# Shaping a minibinder against an HxlR family regulator

The target is a bacterial DNA-binding transcriptional regulator of the HxlR family. Its binding site is mostly helical, with aromatic and aliphatic side chains interspersed with lysines and histidines.

Target sequence: MAKDIRSRIEIEQINCEKELTLALIGGKWKLIILWHLGIEGTQRFSELKKLIPHITQKILTNQLRELEEDQLVERTVYPVVPPKVEYKLTEYGQSLTPILRMMYDWGKNYGEQVLGKVPGENQPADNVTDEDDSESA

The starting design is a 67-residue minibinder: SNEDYSGFTPEERMFLAFSDAFEAMLKDPDFRKAYKKLRKNGGSDEELDKLFAKYFKKAFKKALKAQ

The two are predicted to dock like this:
């Protein structure tokens, strides 16, 4: 069903399951798209575009098509004017959500422990506000 | 620089780092040579795991530092 995954990511020597997994979810945008669909649930194209403002419409269209071909994303077209198109994770796609969460947690801890920083946080490591108003016991 | 990662959430930036690392590892000539040699010689799954881990870790450090 996923026709010639190797040609999409230029991995002609895919010879193990690890490389197949990377071929299916690898690429700049696929993990981000899968994450948003896993956390936010069903989304319209325009809603995904708003969540990922740096992605172009052409790239998002192509990424969603590949994810649908690989049976990770389900595309539903409703017969209204203009057509309503929704995307959601399939059962297989949803099974990736806890894996993506573990990847995020591991990478965050690795960045903090080994490199002293976390991607996406533009805070000075030494000058963090210490005010903690939450009191949970 | 300025627009490389602005407008991405922490989760998105992390997944970009993973994606960049996977791509960089698979394109790394040293990885490709070592992988080809290992597969030709009948390398075990454990040897493959170690090879992937070594080169992914190298690439992931680079991807995190680039942010």

All structures and binding effects described here are model predictions, so experiments could tell a different story. Each mutant is made from the baseline, meaning the best design so far.

## Helix 1 and the loop leading into it

The first mutant changes binder Glu11 to Gly and is predicted to be strongly deleterious. In the starting design, this helix 1 glutamate lies against target Trp35 and Tyr104, and without it the binder cannot be placed reliably. Glycine offers no side chain to cover those rings and tends to loosen helices, either of which could explain the loss.

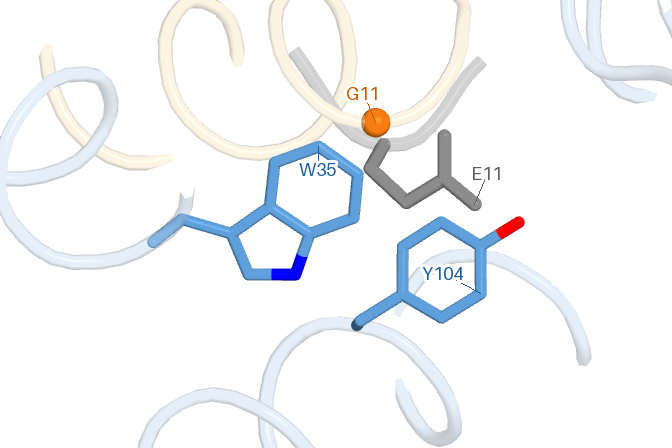
Binder Glu11 to Gly, with the old side chain in gray, the new residue in orange, and target Trp35 and Tyr104 in blue. Only one of the repeated predictions is pictured each time, with dashes for its possible hydrogen bonds; the text counts only contacts that most of the models share.

Replacing binder Phe15 with Gly, together with Phe22 to Leu, brings a large predicted loss. Phe15 sits among target Leu31, Trp35, Leu100 and Tyr104, while binder Phe22 meets target Leu22. The mutant has no dependable binding mode. Emptying the hydrophobic pocket around Phe15 is a plausible cause, though the pair does not separate the two effects.

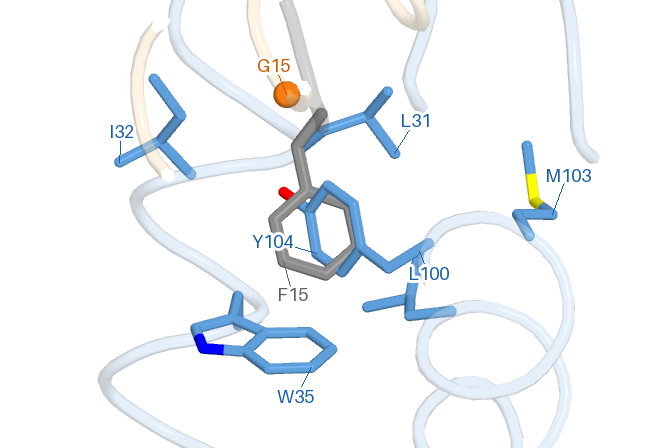
Binder Phe15 to Gly among target Leu31, Trp35, Leu100 and Tyr104.

Binder Met25 to Arg, farther along helix 1, is predicted to be neutral. Methionine only grazes target Leu22, whereas arginine forms a salt bridge with target Glu19, and binder Phe56 also picks up target Trp106. The charge pair may only repay the cost of shedding water. Met25 stays.

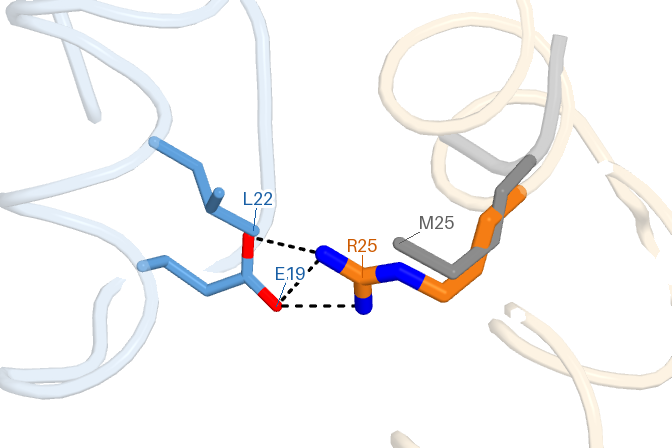
Binder Met25 to Arg near target Glu19 and Leu22.

In the binder's opening loop, Glu3 to Gln leaves predicted affinity about the same. Neither side chain holds a lasting contact with the target, so removing the charge probably matters little. The starting design remains the baseline.

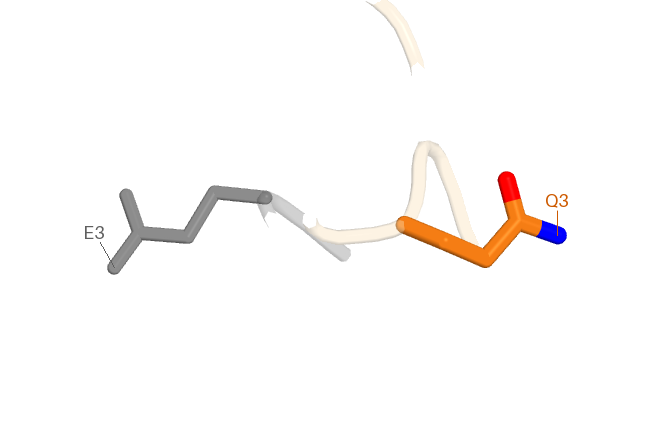
Binder Glu3 to Gln, with the old binder overlaid on the new pose and no target residue close enough to draw.

Changing binder Gln's acidic counterpart in helix 1, Glu12 to Gln, gives a predicted gain. Both residues touch target Ile32 and hydrogen bond to target His36, but glutamine adds a hydrogen bond to the backbone of target Leu51. Its amide can donate to a backbone carbonyl, as a charged glutamate cannot, which likely explains the benefit. Elsewhere, binder Phe8 gains target Pro53 and binder Lys61 gains target Leu115, while binder Phe15 loses target Tyr104. Gln12 joins the baseline.

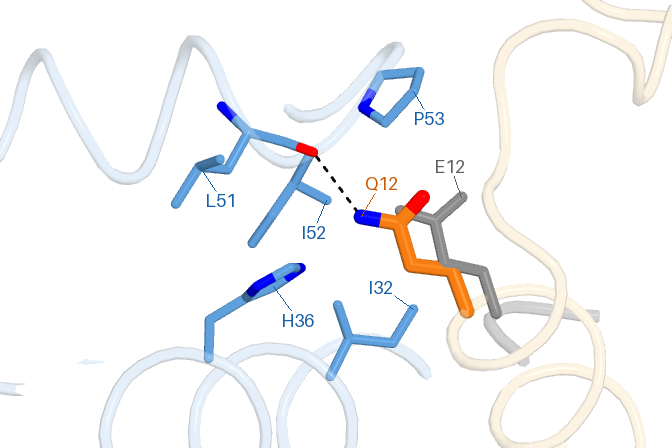
Binder Glu12 to Gln beside target Ile32, His36, Leu51 and Pro53.

## The opening loop and helix 3

Binder Asn2 to Arg, paired with Lys61 to Val, makes no appreciable difference to predicted affinity. Position 2 has no stable partner either way. In helix 3, Lys61 touches target Val114 and Leu115, while valine touches target Tyr110 and Val114 as the binder shifts position. This looks like an even trade of nonpolar contacts, and neither replacement is kept.

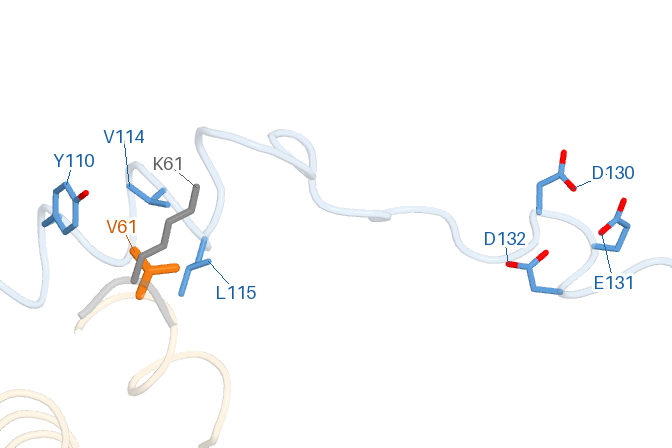
Binder Lys61 to Val near target Tyr110, Val114 and Leu115.

Predicted affinity is far lower when binder Gly7 to Ile accompanies Phe60 to Pro. In the baseline, Gly7 just brushes target Pro53, and Phe60 rests against target Trp106, Gly107 and Tyr110. The mutant's placement is uncertain. Proline removes the aromatic ring and probably distorts helix 3, but isoleucine could also strain a loop shaped around glycine.

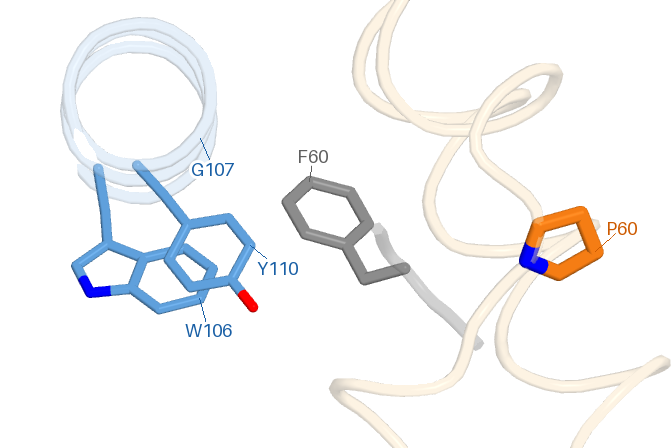
Binder Phe60 to Pro, overlaid on the earlier design's pose, with target Trp106, Gly107 and Tyr110.

## The target-facing side of helix 1

At the start of the binder's first helix, Pro10 to Thr with Glu11 to Leu is predicted to be highly deleterious. Pro10 has only a glancing contact with target Tyr104, while Glu11 lies against that ring and target Trp35. No convincing complex emerges for the mutant. Both glycine and leucine at position 11 now appear in large predicted losses, suggesting that glutamate's shape or charge matters, although losing the proline may contribute here.

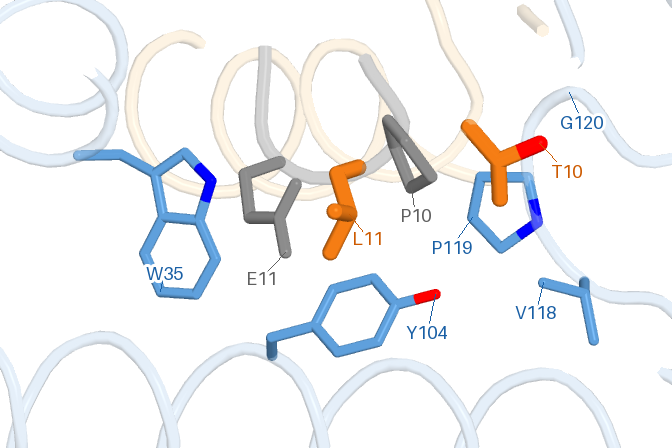
Binder Pro10 to Thr and Glu11 to Leu near target Trp35, Tyr104 and Pro119.

Binder Phe18 to Met lowers predicted affinity. The phenyl ring reaches target Met103 and Trp106, and methionine keeps only Met103. The binder shifts, bringing its Phe15 against target Tyr104 and its Phe56 against target Trp106, without making up the difference. A flexible chain seems to fill this space less well than a broad ring.

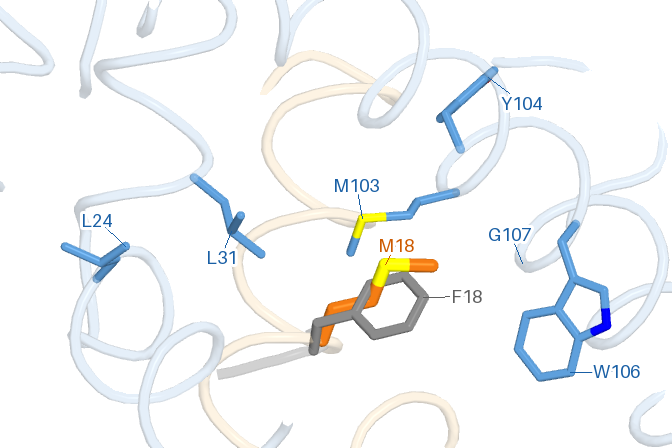
Binder Phe18 to Met beside target Met103, Trp106 and Gly107.

At the same binder position, Phe18 to Lys produces a large predicted loss. The ring that met target Met103 and Trp106 is gone, and the model no longer settles on a trustworthy complex. Lysine is flexible like methionine but also brings a charge into nonpolar surroundings, which may be why it fares worse.

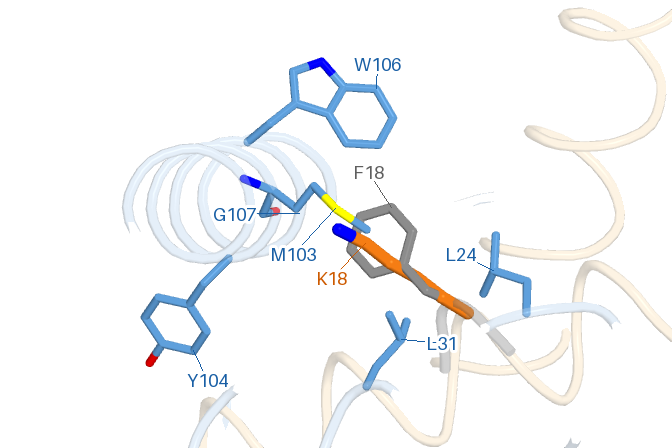
Binder Phe18 to Lys, overlaid on the earlier design's pose, with target Met103, Trp106 and Gly107.

Binder Phe15 to Leu is predicted to be deleterious. Leucine retains target Leu31 and Trp35 but exchanges target Leu100 for Ile32, and binder Phe52 gains a contact with target Lys18. Hydrophobicity alone appears insufficient: the pocket probably needs the ring's reach, consistent with the earlier mutant carrying glycine here. The baseline still differs from the start only by Gln12.

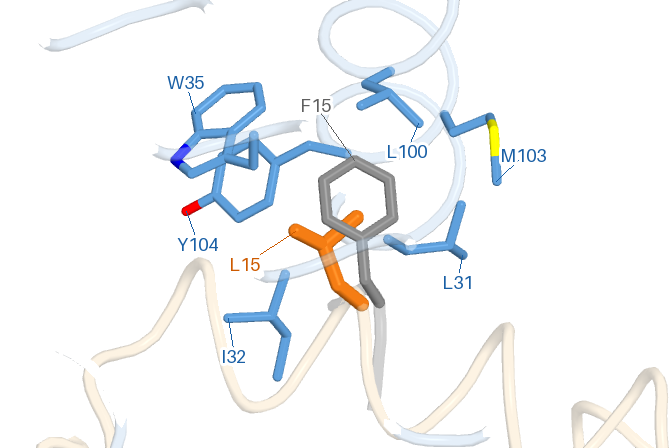
Binder Phe15 to Leu among target Leu31, Ile32, Trp35 and Leu100.

## The edges of the interface

Back in the opening loop, binder Glu3 to Phe raises predicted affinity. Where glutamate has no persistent partner, phenylalanine settles against target Lys28 and Trp29. An aromatic ring suits both the tryptophan's flat face and the lysine's hydrocarbon stem. Since glutamine removed the same charge without benefit, the new packing is the likelier explanation. Phe3 is carried forward alongside Gln12.

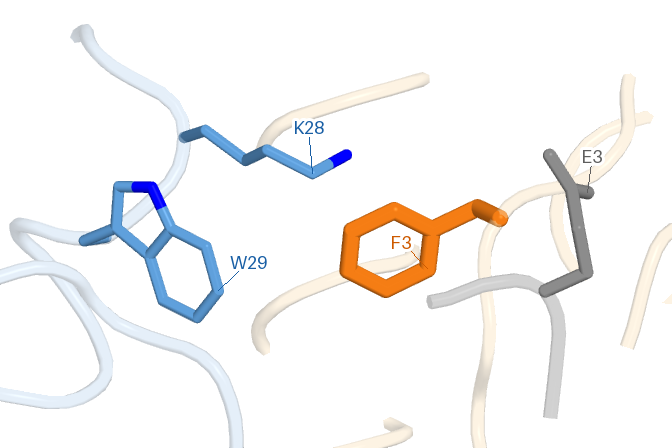
Binder Glu3 to Phe, with the old binder overlaid on the new pose, beside target Lys28 and Trp29.

With binder Met25 to Ile, predicted affinity is essentially unchanged. On this baseline, neither residue engages the target consistently. Together with the neutral arginine mutant, this suggests a tolerant position, and methionine is retained.

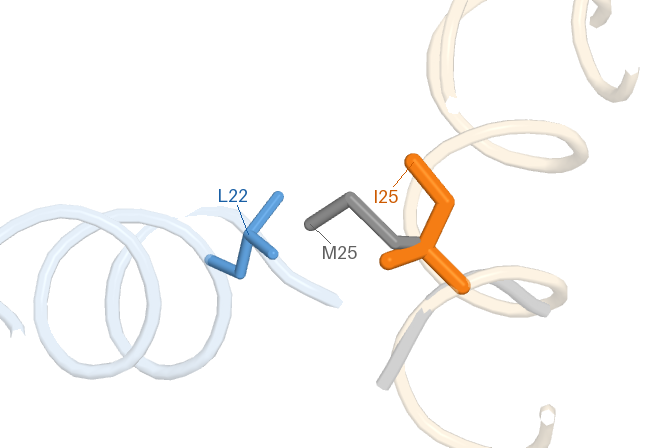
Binder Met25 to Ile near target Leu22.

Binder Phe22 to Leu, now tested alone, gives a predicted loss. Both side chains touch target Ile25, so the contacts do not explain the result, though leucine may cover less surface. The loss is milder than when Phe15 to Gly came with it. That hints that the glycine did much of the earlier damage, although the baselines differ.

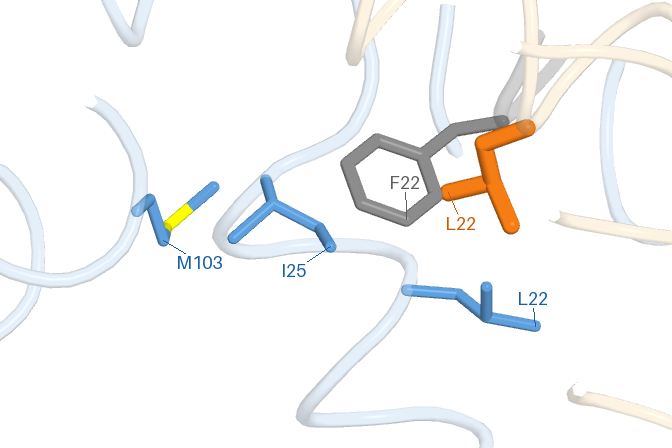
Binder Phe22 to Leu near target Leu22, Ile25 and Met103.

## Along the target helix carrying Met103 and Trp106

Combining binder Leu16 to Met with Phe18 to Met sharply lowers predicted affinity. Position 16 keeps target Ile32 but lets go of Lys28, and position 18 keeps target Met103 but loses Trp106 and Gly107. The salt bridge from binder Asp20 to target Lys28 also disappears.

New contacts fail to compensate: binder Phe15 meets target Tyr104, binder Phe22 meets target Met103, and binder Arg32 forms a salt bridge with target Glu10. Met18 alone was less costly on an earlier baseline, so Met16 may add to the harm, but it is not tested separately.

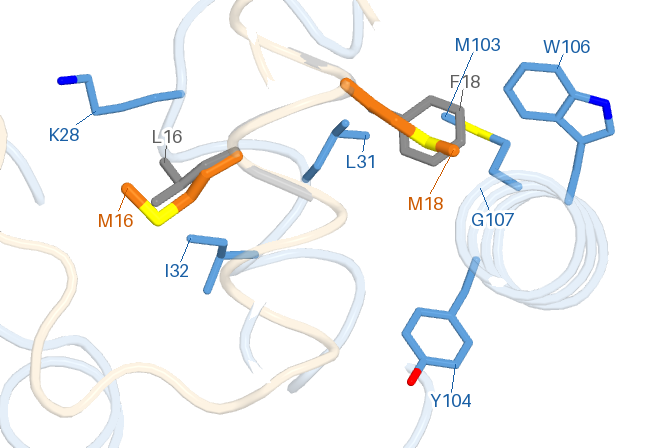
Binder Leu16 to Met and Phe18 to Met with target Lys28, Ile32, Met103, Trp106 and Gly107.

A predicted loss follows from binder Met14 to Gln. Methionine lies along target Tyr104, Gly107 and Lys108. Glutamine preserves the first two contacts and replaces the third with a hydrogen bond to the backbone of target Lys108. That bond may not cover the cost of putting a polar amide where a nonpolar chain fits, and the baseline keeps Met14.

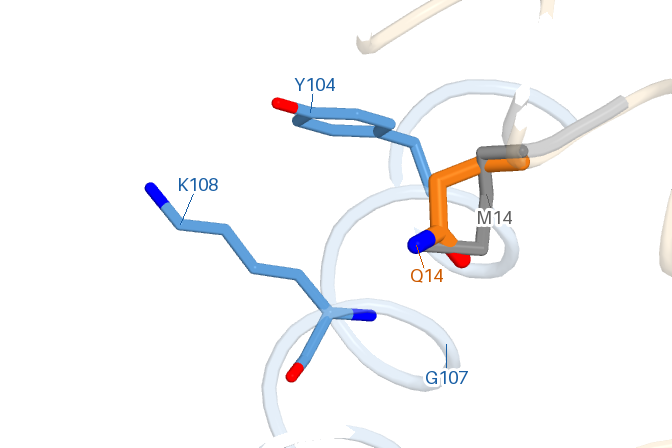
Binder Met14 to Gln beside target Tyr104, Gly107 and Lys108.

Binder Phe18 to Tyr, together with Ala53 to Met in helix 3, is predicted to be beneficial. Phenylalanine touches target Met103, Trp106 and Gly107. Tyrosine stays against Met103 and hydrogen bonds to the target backbone at Met103 and Gly107. Meanwhile, binder Met53 reaches target Trp106 from a position where alanine has no regular contact. Keeping a ring while adding a hydroxyl may help, as may the longer nonpolar chain, but neither replacement can be credited alone. Both enter the baseline.

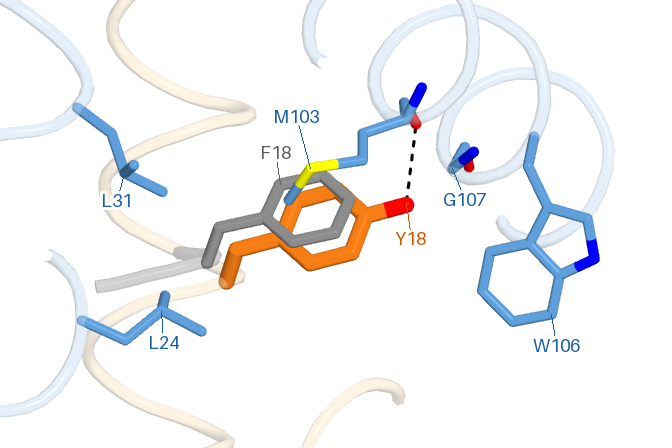
Binder Phe18 to Tyr with target Leu24, Leu31, Met103, Trp106 and Gly107.

## The interface as a whole

The best design combines Glu3 to Phe, Glu12 to Gln, Phe18 to Tyr and Ala53 to Met. It shows a large predicted gain over the start, and its interface is modelled with confidence.

Final sequence: SNFDYSGFTPEQRMFLAYSDAFEAMLKDPDFRKAYKKLRKNGGSDEELDKLFMKYFKKAFKKALKAQ

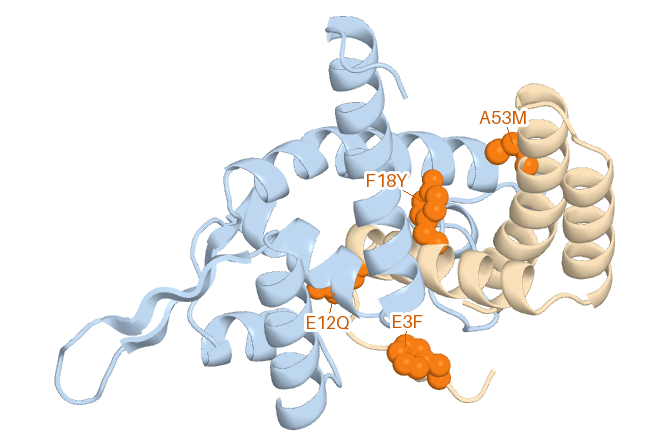
The final complex, with the target in pale blue, the binder in pale orange, and side chains that differ from the start as orange spheres.

The predictions favor a binder whose first helix presents large aromatic side chains: Phe15 in the pocket formed by target Leu31, Trp35 and Leu100, a ring at position 18 against target Met103, and Phe22 by target Ile25. Around that core, they favor a nonpolar Met14, Glu11 against target Trp35 and Tyr104, and probably Leu16. Polar groups appear useful where they reach the target backbone while retaining a nonpolar contact, as Gln12 and perhaps Tyr18 do, though Gln14 shows that this is no guarantee.

Beyond helix 1, the favored design places an aromatic residue at binder position 3 against target Lys28 and Trp29, and covers target Trp106 with binder Met53 and Phe60. Binder positions 2, 25 and 61 tolerate the replacements tried. The predictions argue against shrinking the core rings or putting a charge at position 18, and they suggest keeping glycine and proline out of the helical positions that carry the interface.